# Side-chain fit on a helical face of a Photobacterium DUF2884 protein

The site on this DUF2884 family protein from Photobacterium poses a problem of mixed chemistry. A helical stretch sets nonpolar L88, P89 and L92 among polar N86, S93, H94 and K101, while nearby loops carry acidic D40, D41 and D56. A binder has to cover the nonpolar surface without leaving polar groups buried and unpaired.

Target sequence: MGLKTIMSTIGCGGLMVLFSSSLIAGECDPQWHNSVSISDDTLTLSQSKQTFVVKDDGQLYFDIHKVKLDPDQTQLLVQYYQTIGNDLPYLLSHGQHVNAKVCQFVNLRIQQERQIRQQIPALKNWQSVNLL

Starting design, an 89-residue minibinder: SDEARKEWIANALEAGVRLHRLARQGSEEARRNIEILRRLVLKRAKARAGTPLSPYFAQALYSLRNGRAPPPGALSGRYTVEENEAIAN

Predicted starting complex, target first:
């Protein structure tokens, strides 16, 4: 067992340790449940044959009926609209190759969707993504 | 910030390249996603028409239409609402 053998083992071990640390720290396992799309200043939230529409000003519609919201609920939907508009270019093009940036976007969605479920009765079951 | 906006636009340009490759391979989801992003980028480009961000939006619109970055030096101007619409369509 010479110095040459130890150096080769250390080199391989160092590389494995670095990659293992990166992979563990930067990975999550998103599970996509319901569709979210954005078009013409609106989000469309589709769940189980029901469709909700969120306007860029936070107004919520179920089919053609406006859902009454208080100001705090409206603000949550404005923030959600902005979050989706900001994450879509990356998630639509990189969503199958999960990395730290995908996981950051997914975690933000999950956080806001939890708040939406807790505060907006019409959306009490809304969830587009979950982490295992 | 303008840095965050440029990063968003760069992501949209890259999405145009990646999604068009998937669409050419037969992905209907990629085709729908191209259309979604084209409309979103166009809306934001119109909101920033004539500003220093205009060339970045124009280049992203080109990518979403054509599936590749424009040639170096192309679409480097500041475009009107109408010009952005023409670039996207």
């Amino acid at each position: 067992m010479g110095l040459k053998t130890i150096m080769s083992t250390i080199g391989c071990g160092g590389l494995m340790v670095l990659f293992s640390s990166s992979l563990i720290a930067g990975e999550c396992d998103p599970q996509w449940h319901n569709s979210v799309s954005i078009s013409d200043d609106t989000l469309t939230l589709s769940q189980s044959k029901q469709t909700f529409v969120v306007k860029d000003d936070g107004q919520l519609y179920f089919d053609i009926h406006k859902v009454k919201l208080d100001p705090d609920q409206t603000q949550l939907l404005v923030q959600y609209y902005q979050t989706i508009g900001n994450d879509l270019p990356y998630l639509l093009s990189h969503g199958q190759h999960v990395n730290a940036k995908v996981c950051q976007f997914v975690n933000l969605r999950i956080q806001q969707e939890r708040q939406i479920r807790q505060q907006i009765p019409a959306l009490k079951n809304w969830q587009s993504v979950n982490l295992l | 910030s303008d840095e965050a906006r440029k990063e968003w636009i760069a992501n949209a340009l890259e999405a145009g390249v990646r999604l068009h490759r998937l669409a050419r391979q037969g992905s209907e989801e990629a085709r729908r996603n191209i259309e979604i992003l084209r409309r979103l980028v166009l809306k934001r480009a119109k909101a920033r028409a004539g500003t220093p961000l205009s060339p970045y939006f124009a280049q992203a619109l080109y990518s979403l239409r054509n599936g590749r970055a424009p040639p170096p030096g192309a679409l480097s101007g500041r475009y009107t609402v109408e010009e952005n619409e023409a670039i996207a369509n």

All structures and binding outcomes here were computed, and none was measured. Each mutant was made from the best design so far and ranked against it by predicted binding.

## Helices 1 and 2 along the target's helical face

The first mutant was A12D/L37E. Binder A12, in helix 1, rested on target P89, and L37, in helix 2, lay against target L88, P89 and L92. It ranked far worse, and no reliable complex was predicted. Burying carboxylates against nonpolar surface is costly, though either swap could have been responsible.

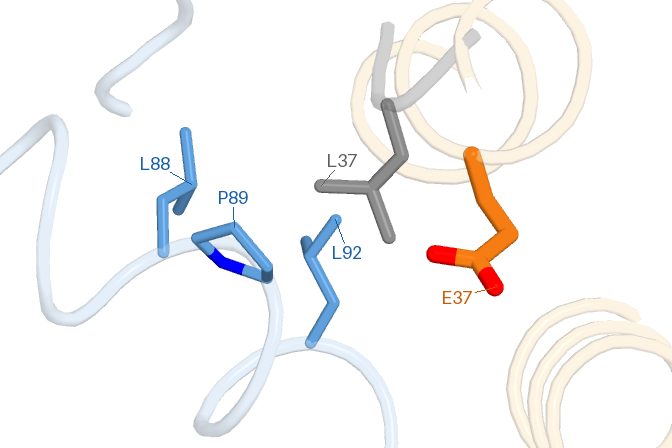
L37E beside target L88, P89 and L92, with the old side chain gray, the new one orange and target residues blue. Dashes in these pictures mark polar contacts in a single prediction; some don't hold up in repeat predictions, and the text doesn't count them.

A12P changed only the alanine on target P89. This also ranked far worse, with no dependable binding mode. Proline cannot donate a backbone hydrogen bond, so it may have distorted helix 1.

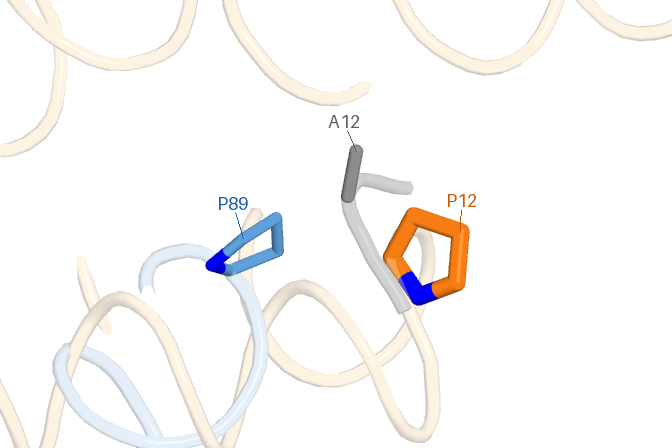
A12P overlaid on the earlier pose, with target P89.

E14Q/L37K altered a glutamate hydrogen-bonded to target H94 and the leucine on target L88, P89 and L92. The ranking fell sharply and the placement became uncertain. Lysine probably suited the nonpolar patch poorly, but the loss of charge at position 14 may have contributed.

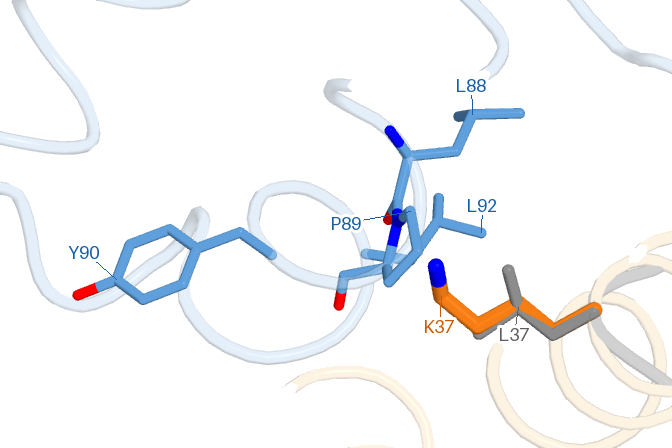
L37K overlaid on the earlier pose, with target L88, P89, Y90 and L92.

In A12G/N33E, the replaced residues had touched target P89 and L92, respectively. The pair ranked far worse and yielded no trustworthy pose. Glycine removes a packing methyl group and loosens helices, while glutamate would bring charge up to a leucine. Either could explain the result.

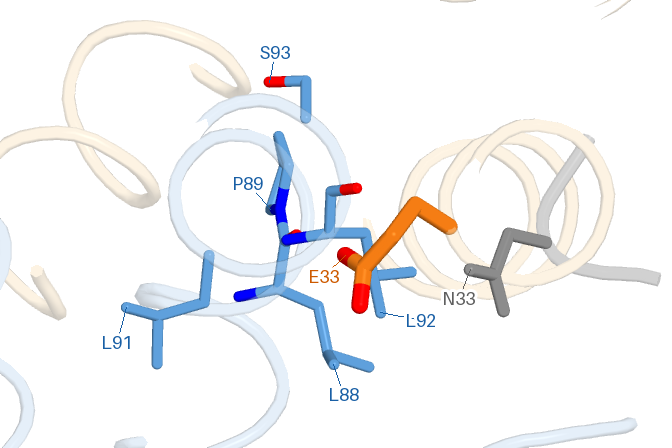
N33E overlaid on the earlier pose, with target L92 and its neighbors.

L37F kept the side chain facing target L88, P89 and L92 nonpolar but made it aromatic. It ranked far below the starting design and could not be placed reliably. Hydrophobicity alone was evidently insufficient, perhaps because a rigid ring did not fit where branched leucine had.

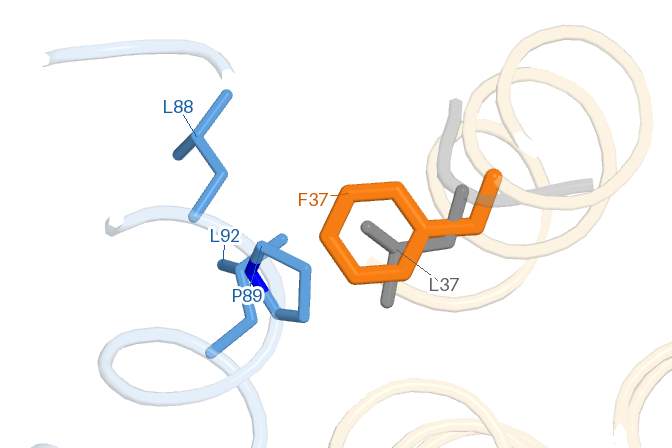
L37F with target L88, P89 and L92.

L19K/R44F replaced a helix 1 leucine that grazed target L92 and a helix 2 arginine hydrogen-bonded to target N86. The mutant ranked far worse, leaving no credible interface to inspect. Phenylalanine cannot make arginine's hydrogen bond, and lysine may have been unwelcome near L92.

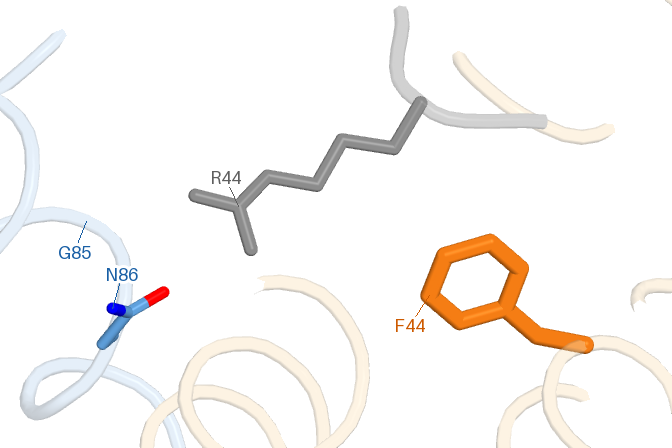
R44F overlaid on the earlier pose, with target G85 and N86.

A15F enlarged a helix 1 alanine that lightly touched target P89 and S93. It ranked far worse, again without a settled pose. The light contact probably marked a narrow gap with no room for a ring.

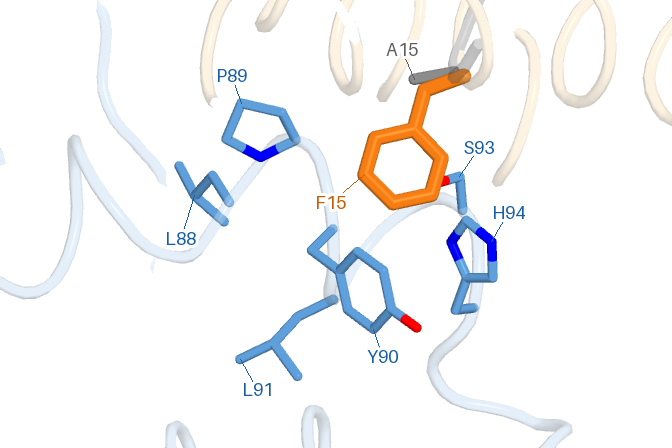
A15F overlaid on the earlier pose, with nearby target residues including P89 and S93.

## The interface edges and the rest of the binder

N11H/A69P changed a helix 1 asparagine that brushed target P89, Y90 and K101, and a loop alanine with no lasting target contact. It ranked better, and both swaps were carried forward. H11 lay against Y90 and K101 and hydrogen-bonded to K101, P69 stayed off the interface, and binder K43 gained a hydrogen bond to the backbone of target D40. The imidazole might have improved packing, or proline might have stiffened the loop.

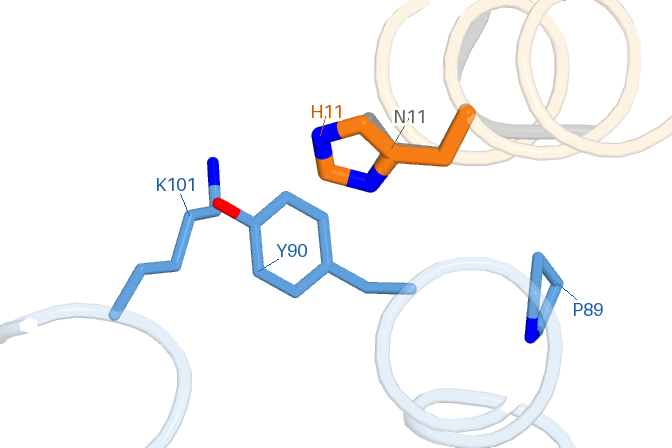
N11H with target P89, Y90 and K101.

N33M/K43H replaced the asparagine on target L92 and a helix 2 lysine that contacted target D40, hydrogen-bonded to its backbone and formed a salt bridge with target D56. This ranked far worse, and the predicted complex was unreliable. Shorter, mostly neutral histidine would be a poor substitute among acidic loops, although methionine may share the blame.

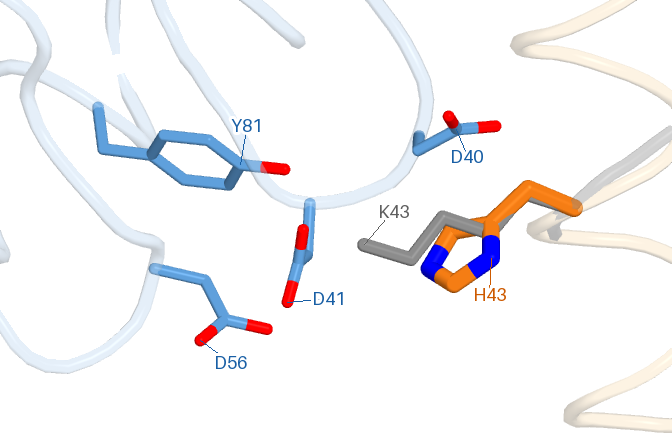
K43H overlaid on the earlier pose, with target D40, D41, D56 and Y81.

L37A trimmed the leucine covering target L88, P89 and L92. The mutant ranked far worse. Alanine only grazed L92, and binder K43 lost its bond to the D40 backbone, although binder R18 gained one to the backbone of target S93. Together with L37F, this suggested that the patch needed leucine's size and shape.

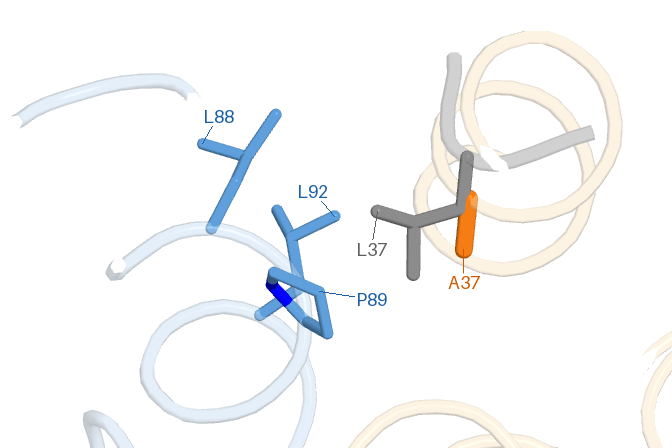
L37A with target L88, P89 and L92.

V81A/N84D changed two binder residues in helix 4, neither in steady contact with the target. It ranked better and became the best design so far. The new residues made no lasting target contact either, so the contacts did not explain the gain.

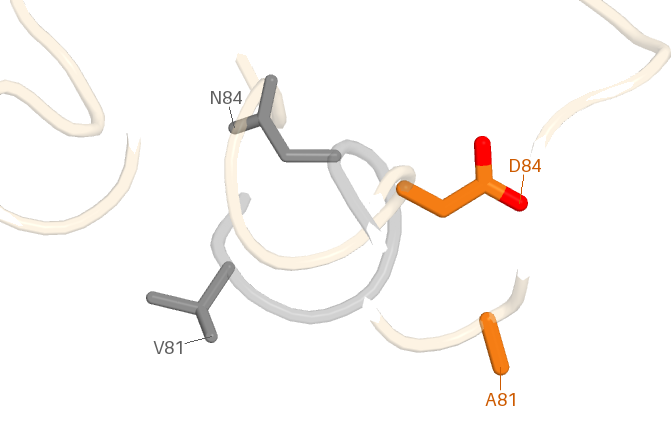
V81A/N84D with the old binder overlaid on the new pose, and no target residue near enough to draw.

## Contacts around S93, the acidic loops and N86

R18I/L40W replaced a helix 1 arginine lying on target S93 and a helix 2 leucine lying on target I38. The ranking was far worse, with no convincing pose. Isoleucine may have matched the polar surface badly, or tryptophan may have crowded the interface.

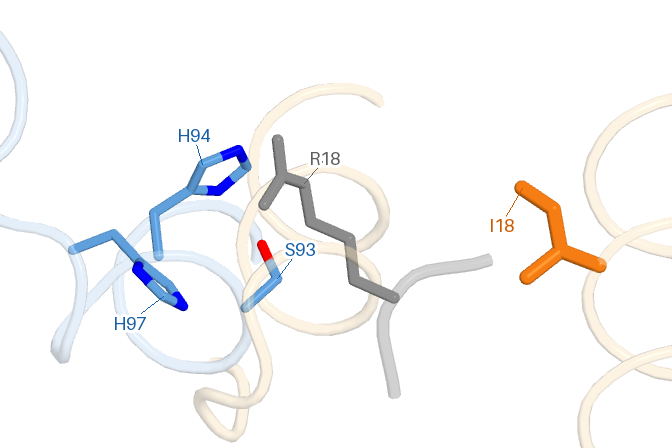
R18I overlaid on the earlier pose, with target S93, H94 and H97.

R18H/K43M changed the same arginine on target S93, along with the lysine then bonded to target D56, Y81 and the D40 backbone. It ranked far worse. H18 packed against S93 and hydrogen-bonded to its backbone, while M43 rested on target I38 and D41 without any of lysine's polar bonds. Binder L19, I36 and L40 gained packing on target S93, L92 and L88, respectively, which apparently could not offset the loss.

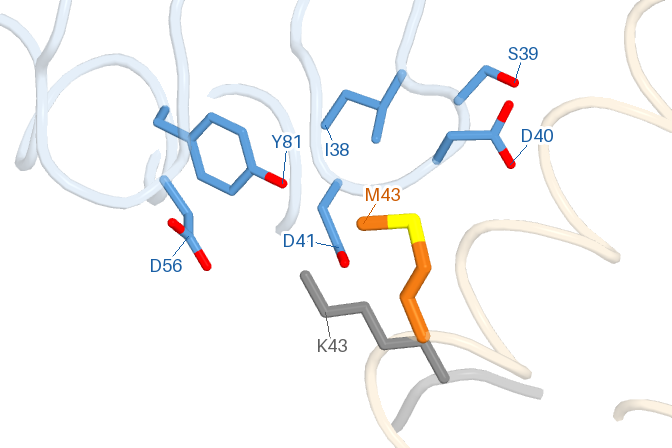
K43M with target I38, D40, D41, D56 and Y81.

N33S/R44H shortened the asparagine against target L92 and the arginine hydrogen-bonded to target N86. This mutant ranked worse. Serine still touched L92, but histidine had no steady partner on the target. The lost N86 bond was the likelier cause, though neither swap was tested alone.

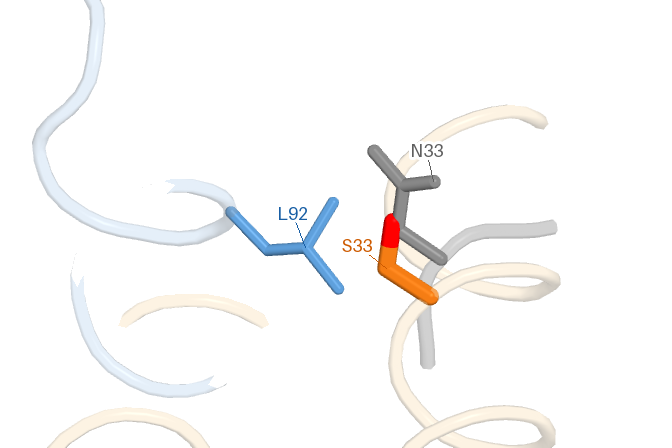
N33S with target L92.

## Helix 1 beside Y90 and S93

H11N restored the original residue where histidine now lay against target P89 and Y90. It ranked about the same, and H11 was kept. Asparagine only skimmed P89, Y90 and K101, so the ring's closer packing seemed to add little in this background. The earlier gain from N11H/A69P therefore could not safely be credited to histidine.

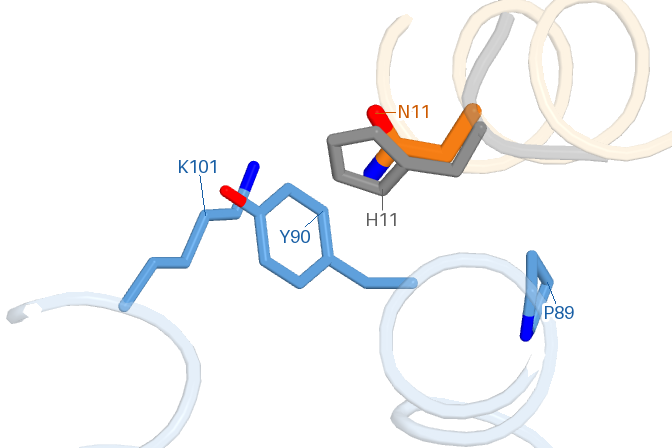
H11N with target P89, Y90 and K101.

R18H, this time alone, replaced the arginine on target S93. It ranked better and was kept. Histidine still packed against S93, while binder E14 lost its hydrogen bond to target H94. The contacts offered no clear reason for the gain, though a compact ring may cost less to immobilize than a flexible arginine. The result pointed to K43M as the damaging half of R18H/K43M.

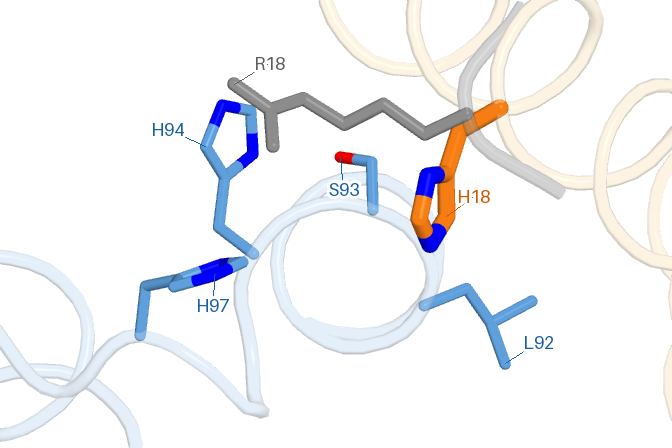
R18H with target L92, S93, H94 and H97.

## The complex as a whole

The best design overall carried N11H/R18H/A69P/V81A/N84D. It ranked far better than the start, and its interface was predicted with confidence.

Final sequence: SDEARKEWIAHALEAGVHLHRLARQGSEEARRNIEILRRLVLKRAKARAGTPLSPYFAQALYSLRNGRPPPPGALSGRYTAEEDEAIAN

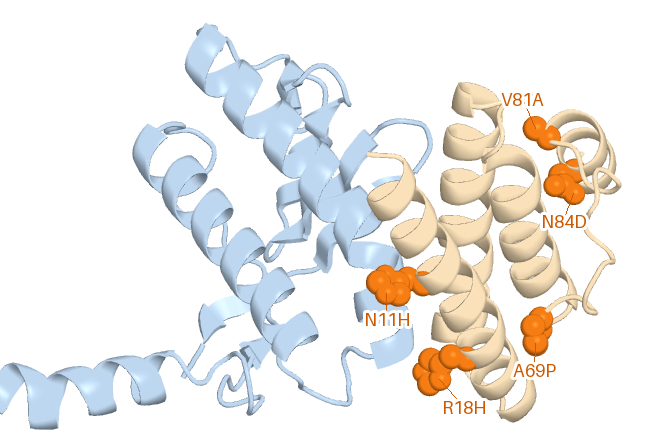
The whole final complex, with the target pale blue, the binder pale orange and side chains that differ from the start as orange spheres.

## What this target wants from a binder

The predictions favor a close nonpolar fit over target P89 and L92. That means leucine at binder position 37, where both larger and smaller residues ranked far worse, and alanine at 12 and 15. Binder W8 packed on target N86 and P89 and hydrogen-bonded to the G85 and N86 backbone, but was never varied.

At the polar edges, they favor long, positive side chains: binder K43 reaching target D56 and Y81, and, on evidence from paired swaps only, R44 reaching N86. Salt bridges from binder E7 to target K101 and binder R39 to target D40 were also modelled but untested. Histidine was preferred to arginine at position 18, against target S93, while position 11 accepted histidine or asparagine.

The predictions argue against proline at 12, an aromatic ring at 15 or 37, and removing the positive charge at 43. Charges facing the nonpolar patch also look unfavorable, although those swaps were always accompanied by another.